User: The target is the LWR-salt protein from Halobacteria.

Target sequence: MDASYVFRVRFTLSPRRARIDPDAFETVLRIPAPPPGEEGWLLFRDTLWRGEANDDEHARRLCGDRLPEGVEVLSATFAEFETDEAYLAALREAVGDDLAAFRADSVREALHKYFGSSIRVDADGDPATERSGERDGESRRDDEETEEG

Starting binder sequence: GYSRYSLDDLSDDEKYIVSLLYDLLAGDSKYYGKTIKIEFEDDDGDKTIIYLRIGDEFSEEDFLVYRNN

The two are predicted to dock like this:
């Protein structure tokens, strides 16, 4: 099971005696998400609010710490949380086990508070849409693990 | 004119800049076919201009160096 925080990072280099044209660049940085329950798994709570970085300086530092020496981060914009189904299921379970810590009445509310609409599920299986031939009256409420979608 | 140079012909500062941009930008469609110009000036005022061309896969053989003086 795998998941990553995906950031778009604008950066410049810290050159000595050089001029670079263009003088700023963009790259995509994927920060692996620790498995739910392991140290650091609550990074989303510390970093995101409704699908955006909640503190620009924190986001720049987070990304800068994961880039090579000499890279100066100008901005870090959260793009998405890229996850497989297994990680997402484990995340929902871990959040649901302690909903009070997220001040939310449901797992869906807790995850939306931080991730907004930015969760993208990669298909290790099918990224099935709700329009995939009929399932059980189109209801999404048959999951007792609070994935109420 | 200009001459082809290997990465080993560059100064440590030049190598670092070229290598870092290669590592961060190679394979990115936004930068495909773009040229980055790096102008370095040494203590004697001599200039080196490096044109780093970005493609699907960066090779150290795909940059051009002008040395002035």
């Amino acid at each position: 099971m795998d998941a990553s925080y995906v950031f778009r990072v604008r950066f410049t280099l810290s050159p000595r005696r050089a001029r670079i044209d263009p003088d700023a660049f963009e790259t995509v940085l994927r920060i692996p998400a620790p498995p739910p329950g392991e140290e650091g798994w609550l990074l989303f709570r510390d970093t995101l609010w409704r699908g955006e970085a909640n503190d620009d300086e924190h986001a720049r530092r987070l990304c800068g710490d994961r880039l090579p020496e000499g890279v100066e981060v100008l901005s870090a914009t959260f793009a998405e949380f890229e996850t497989d189904e297994a990680y997402l299921a484990a995340l929902r379970e871990a959040v649901g086990d302690d909903l009070a810590a997220f001040r939310a009445d449901s797992v869906r509310e807790a995850l939306h508070k931080y991730f907004g609409s930015s969760i993208r599920v990669d298909a290790d299986g099918d990224p099935a849409t709700e329009r995939s031939g009929e399932r059980d009256g189109e209801s999404r409420r048959d999951d007792e693990e609070t994935e109420e979608g | 004119g200009y001459s082809r140079y290997s990465l080993d012909d560059l100064s440590d500062d030049e190598k670092y800049i070229v290598s870092l941009l290669y590592d961060l930008l190679a394979g990115d469609s936004k930068y495909y076919g773009k040229t980055i110009k790096i102008e370095f000036e040494d203590d004697d005022g001599d200039k080196t201009i490096i044109y780093l061309r970005i493609g699907d896969e960066f090779s150290e053989e795909d940059f051009l160096v002008y040395r002035n003086n």

Expert: All structures and binding changes discussed here are computed predictions, and none is confirmed by measurement.

User: Predict the consequence of the binder substitutions Leu21Tyr/Ile38Pro for target engagement.

Expert: Probably far weaker engagement, with no reliable pose for the variant. In the starting binder, helix residue Leu21 rests against target Leu13 and Phe25, while Ile38, in the second strand, meets target Ile20. Tyrosine may crowd its site, and proline may distort a strand that pairs with the target's backbone. Either could be responsible. The starting design remains the reference.

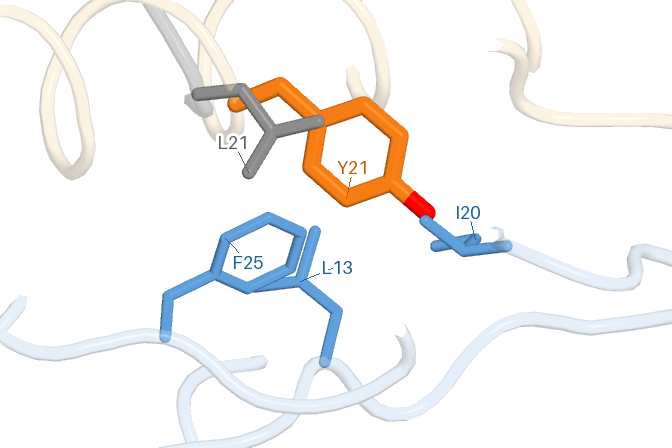
Leu21Tyr is laid onto the earlier design's pose near target Leu13, Ile20 and Phe25, with the old side chain gray, the new one orange and target residues blue. Throughout, dashed lines are the polar contacts of just the one model drawn; the text follows the consensus of the predictions, so the two can differ.

User: Categorise Leu20Arg/Leu21Phe/Asp28Ser/Ile36Phe: affinity-enhancing, affinity-reducing or affinity-neutral.

Expert: Strongly affinity-reducing, by prediction, and again without a dependable pose. Binder Leu20 normally lies against target Leu13, Pro68 and Val71, a nonpolar patch that seems ill suited to arginine's charge. The phenylalanines add bulk where binder Leu21 and Ile36 meet target Phe25. Binder Asp28 only grazes target Glu26, so serine removes little contact. The reference stays.

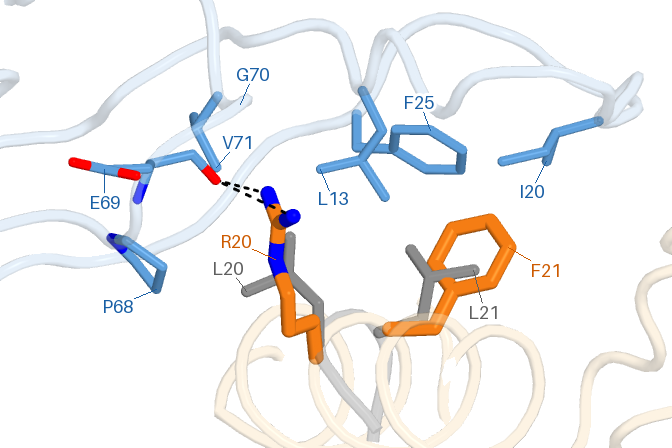
Leu21Phe and Leu20Arg are shown with target Leu13, Ile20, Phe25, Pro68 and Val71.

User: Does Ile38Asp/Phe40Glu hurt the binder's binding?

Expert: Yes, it is predicted to hurt badly, and no credible pose emerges. In the reference, Ile38 covers target Ile20, and Phe40 lies against target Arg17 and Ala18. Carboxylates are costly to shield from water and probably cannot replace this packing, even with a target arginine nearby. The pair is dropped.

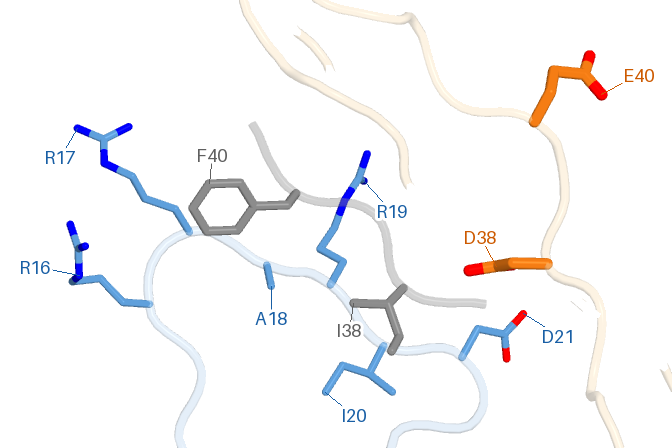
Ile38Asp and Phe40Glu are laid onto the earlier design's pose beside target Arg16 through Asp21.

User: Predict the outcome of Leu25Lys/Ile36Val on complex formation.

Expert: Complex formation is predicted to be strongly disfavoured. Binder Leu25 sits against target Phe11 and Phe25, whereas lysine leaves both rings and merely brushes target Thr27. Binder Val36 keeps isoleucine's contacts with target Pro22 and Phe25, so the lysine is the likelier cause. New packing of binder Ile17 on target Pro15 and binder Leu24 on target Pro68 does not compensate. The reference stands.

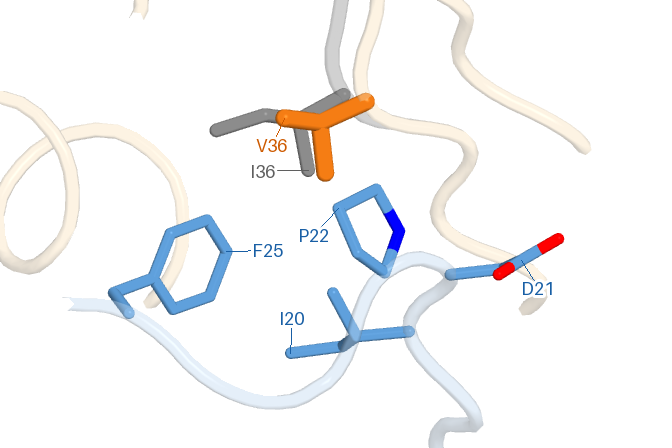
Ile36Val is shown with target Ile20, Asp21, Pro22 and Phe25.

User: Tell me whether Leu64Glu improves affinity for the target.

Expert: Yes, predicted affinity improves. Position 64 is in the binder's fourth strand, and neither side chain makes lasting contact with the target. Binder Ile17 gains packing against target Leu13, but the contacts do not explain how a distant glutamate would bring that about. This variant becomes the reference.

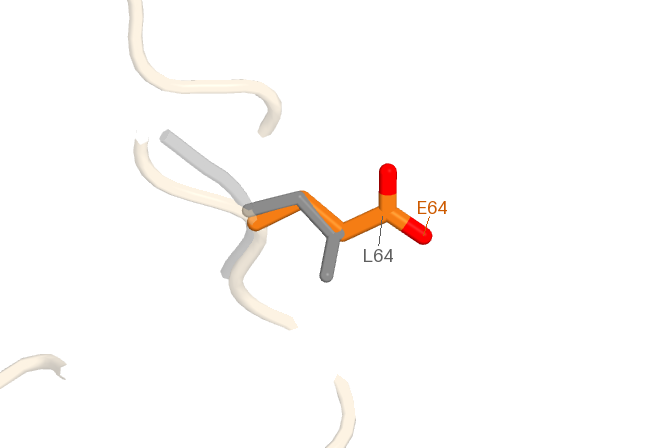
Leu64Glu is shown with no target residue close enough to draw.

User: What does Ile17Val/Asp28Glu/Lys37Arg/Gly55Leu do to target engagement?

Expert: It probably strengthens engagement. Where the binder's loop residue Asp28 hardly reaches target Glu26, the longer glutamate packs against target Thr27 and hydrogen-bonds to it and to the backbone of target Val28. Binder residue 17 trades target Leu13 for Pro15, Arg37 keeps the backbone pairing with target Asp21, and position 55 stays off the interface. Glutamate's reach is a plausible explanation, though it is not tested alone. All four substitutions enter the reference.

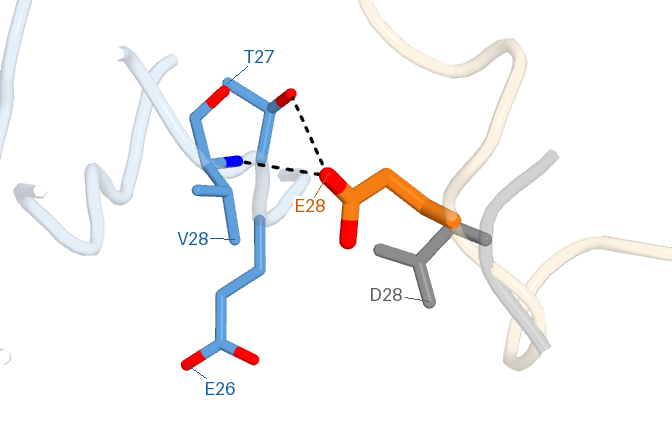
Asp28Glu is shown with target Glu26, Thr27 and Val28.

User: How would you categorise the effect of Leu20Ile/Asp43Ala on affinity?

Expert: Affinity-neutral in the prediction. Binder Ile20 still packs against target Leu13 and Pro68, though it loses Val71. Alanine gives up the salt bridge from the binder's loop residue Asp43 to target Arg17. This suggests that a similar nonpolar residue suffices at position 20 and that the bridge is dispensable. The reference is unchanged.

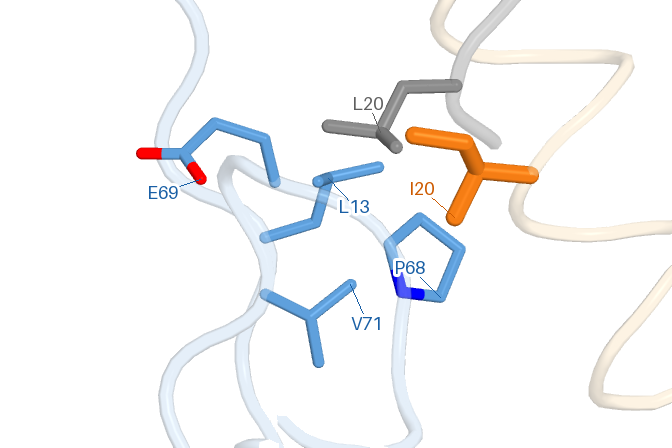
Leu20Ile is shown with target Leu13, Pro68, Glu69 and Val71.

User: Does Gly1Ser/Asp13Gln hurt binding?

Expert: No, predicted binding is essentially unchanged. The binder's first residue has no stable target contact either way. In the helix, Gln13 forms a hydrogen bond to the backbone of target Arg16 that aspartate lacks, but such a bond may only replace one with water. Neither substitution is kept.

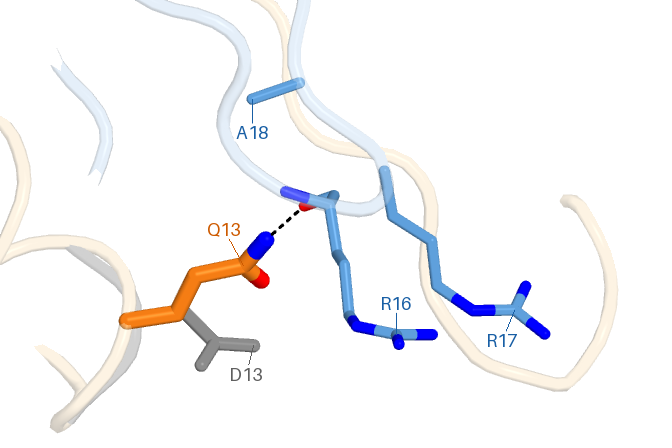
Asp13Gln is shown with target Arg16, Arg17 and Ala18.

User: Predict how Tyr5Val/Asp43Glu affects complex formation.

Expert: Complex formation is predicted to be favoured. Binder position 5, in a loop, has no steady target contact before or after, and Glu43 preserves aspartate's salt bridge to target Arg17. The longer side chain might reach more comfortably, but removing this bridge earlier had no evident cost, so the contacts leave the gain unexplained. Both substitutions join the reference.

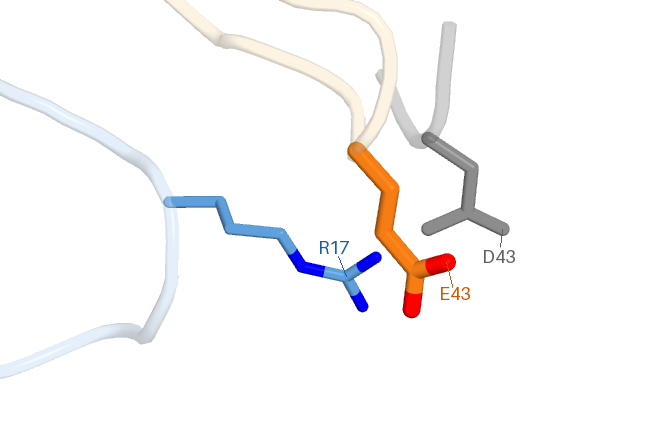
Asp43Glu is shown with target Arg17.

User: Does Arg4Glu/Tyr16Arg/Lys30Gln/Gly33Asn improve affinity?

Expert: No, computed affinity is steady. Binder residue 16 loses its hydrogen bond to the backbone of target Glu69, and Gln30 only skims target Glu26, where lysine makes a salt bridge. Binder positions 4 and 33 make no persistent target contact. Both lost interactions appear expendable, perhaps because water readily satisfies these polar groups. The reference stays.

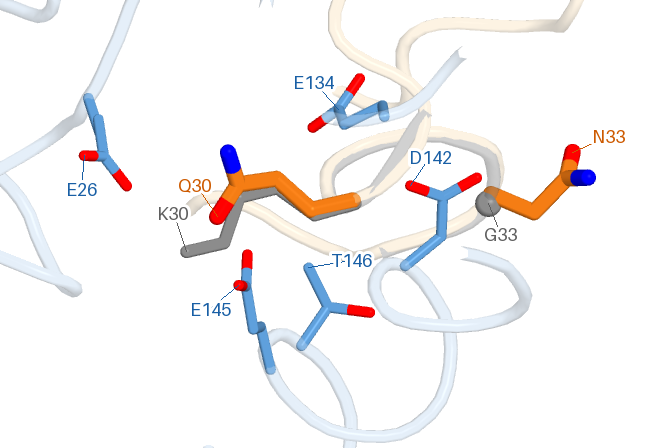
Lys30Gln and Gly33Asn are shown with the old binder laid onto the new pose, near target Glu26, Glu134, Asp142, Glu145 and Thr146.

User: Predict the consequence of Leu24Trp/Tyr31Ile/Arg37Lys/Ile38Thr for engagement.

Expert: Probably much weaker engagement. Binder Leu24 packs against target Phe11 and makes a backbone hydrogen bond to target Thr27, while tryptophan lies against target Leu67 and Pro68 instead. Binder Ile31 scarcely touches target Phe25 and loses tyrosine's bond to the target Glu26 backbone. Lys37 and Thr38 retain their partners.

Elsewhere, binder Leu20, Leu25 and Lys30 lose target Val71, Phe11 and Glu26, respectively. The bulky tryptophan may be unseating the helix, although the blame cannot be separated. The variant is set aside.

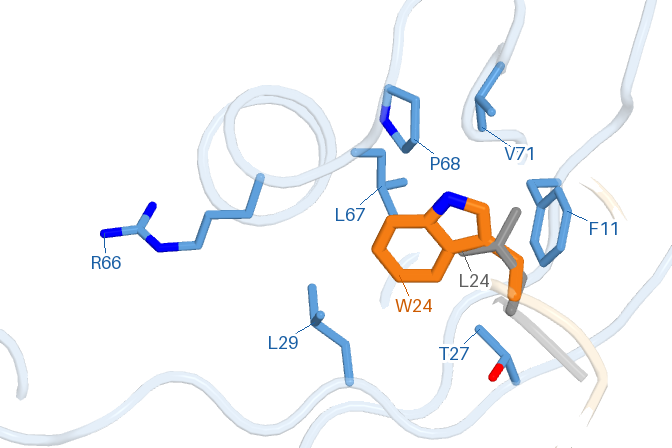
Leu24Trp is shown with target Phe11, Thr27, Leu67, Pro68 and Val71.

User: Categorise Asp13Gln on its own.

Expert: It is predicted to be affinity-neutral. The binder's glutamine again reaches the backbone of target Arg16, which aspartate does not. With the substitution isolated, the extra hydrogen bond brings no discernible benefit, and the reference keeps Asp13.

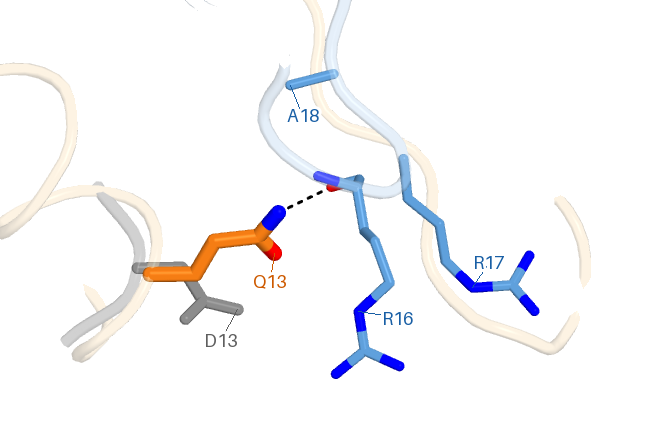
Asp13Gln is shown beside target Arg16, Arg17 and Ala18.

User: Does Gly1Ser/Lys30Gln/Glu39Ala/Glu60Pro hurt binding?

Expert: No, modelled binding is about the same. Binder Ala39 pairs with target Arg19 just as glutamate does, because that hydrogen bonding runs between backbones. Gln30 again forfeits the salt bridge to target Glu26, and the binder's loop positions 1 and 60 remain outside the interface. The reference holds.

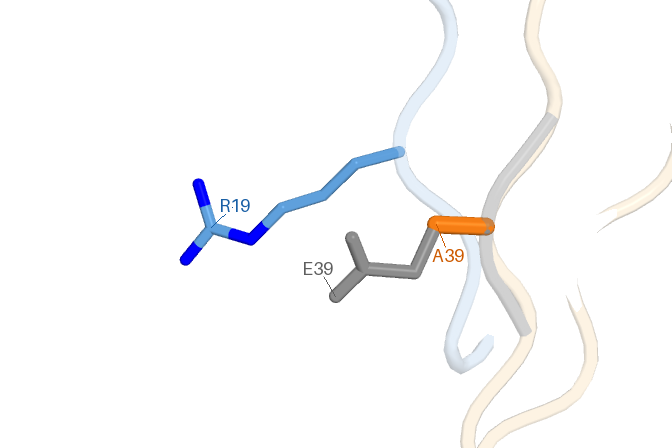
Glu39Ala is shown with target Arg19.

User: What outcome do you predict for Asp12Pro on complex formation?

Expert: It is predicted to leave complex formation unaffected. Neither residue makes sustained target contact. Position 12 lies at the beginning of the binder's helix, where proline is often tolerated because the backbone needs no hydrogen bond donor there. It is not carried forward.

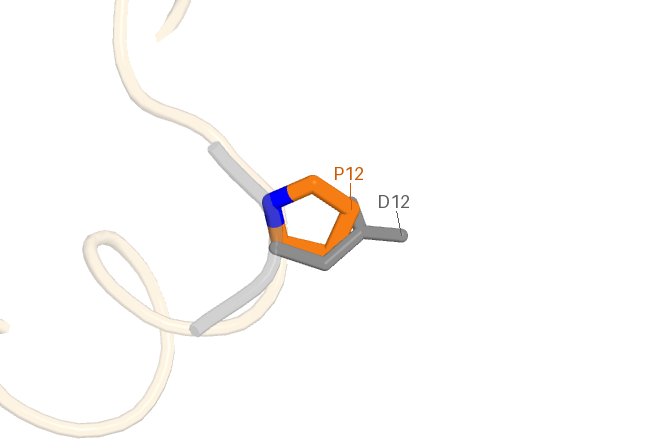
Asp12Pro is shown with no target residue near enough to draw.

User: Tell me whether Leu20Lys/Ile36Thr/Arg37Asn/Glu39Gln improves affinity.

Expert: No, predicted affinity drops. Binder Lys20 retains target Leu13 and bonds to the backbone of target Glu69, but loses target Pro68 and Val71. Binder Thr36 still meets target Pro22 and Phe25, with a more polar surface than isoleucine. Asn37 and Gln39 maintain the strand pairing. Poorer nonpolar packing at positions 20 and 36 is the likely cost, and the reference stays.

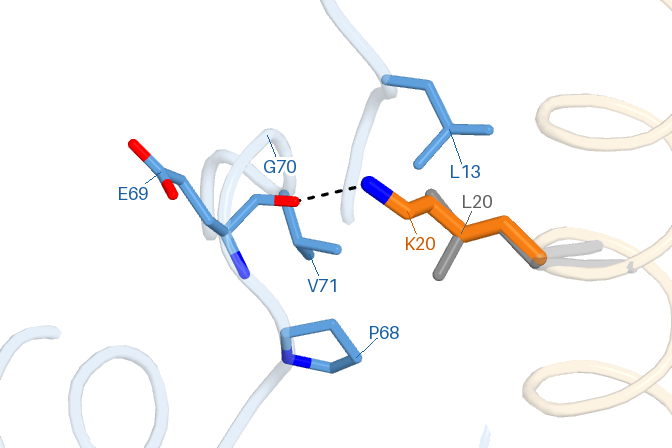
Leu20Lys is shown with target Leu13, Pro68, Glu69, Gly70 and Val71.

User: Predict the consequence of Glu28Lys/Lys30Arg/Tyr31Trp/Ile36Arg for engagement.

Expert: Probably weaker engagement. Binder Lys28 loses glutamate's hydrogen bonds to target Thr27 and Val28, and Arg30 forms no bridge to target Glu26. Binder Trp31 keeps target Phe25 but loses the bond to the target Glu26 backbone. Binder Arg36 retains its packing and adds contact with target Ile20 and hydrogen bonds to the backbone at target Pro22 and Ala24.

Binder Tyr16 and Leu20 also lose target Glu69 and Val71, respectively. The losses seem to outweigh arginine's gains, and the variant is not kept.

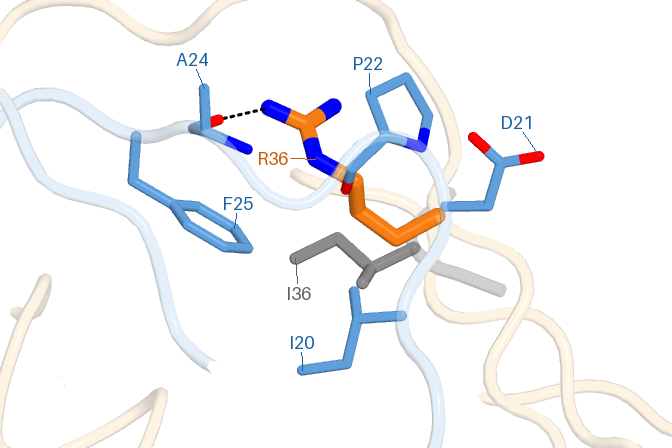
Ile36Arg is shown with target Ile20, Asp21, Pro22, Ala24 and Phe25.

User: Is Asp13Gln/Glu60Pro affinity-enhancing, affinity-reducing or affinity-neutral?

Expert: Affinity-neutral, as computed. Binder Gln13 once more bonds to the target Arg16 backbone, position 60 stays clear of the target, and binder Glu28 loses its hydrogen bond to target Thr27. These polar changes appear to matter little overall, so the reference is retained.

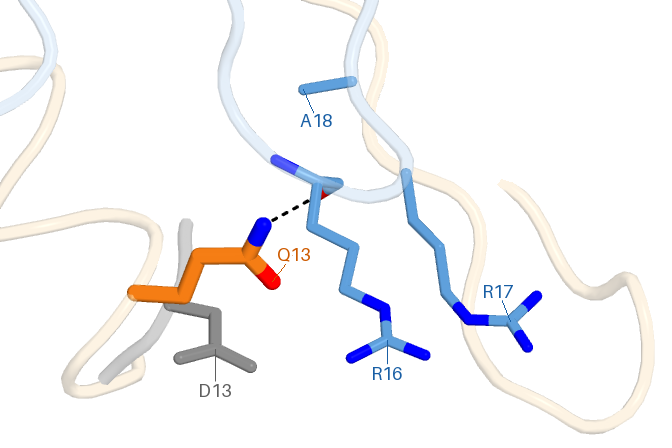
Asp13Gln is shown near target Arg16, Arg17 and Ala18.

User: Which design is best overall, and what does this target want from a binder?

Expert: The best carries Tyr5Val/Ile17Val/Asp28Glu/Lys37Arg/Asp43Glu/Gly55Leu/Leu64Glu. It is predicted to bind far better than the start, with a confidently modelled interface.

Final binder sequence: GYSRVSLDDLSDDEKYVVSLLYDLLAGESKYYGKTIRIEFEDEDGDKTIIYLRILDEFSEEDFEVYRNN

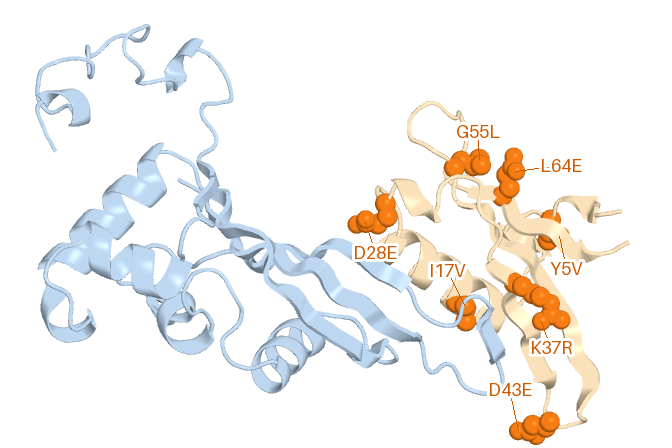
The whole final complex is shown with the target pale blue, the binder pale orange and side chains that differ from the start as orange spheres.

The predictions favour a helix that lays leucine-sized nonpolar side chains at binder positions 20, 21, 24 and 25 over target Phe11, Leu13, Phe25, Pro68 and Val71, with isoleucine tolerated at 20. Beside it, a binder strand pairs with target Arg17, Arg19 and Asp21 through the backbone at positions 41, 39 and 37, where the side chain seems flexible in choice, at least at 39. The intervening Ile36, Ile38 and Phe40 supply nonpolar packing against target Phe25, Pro22, Ile20 and Ala18.

In the binder's loops, the favoured design has Tyr31 against target Phe25, Glu28 reaching target Thr27 and Val28, and Glu43 by target Arg17. The salt bridges from binder positions 30 and 43 look optional, and an added hydrogen bond from position 13 gains nothing evident.

Although these substitutions appear only in combinations, the predictions argue against charge at the nonpolar positions, larger rings at binder positions 21 and 24, and proline within the pairing strand.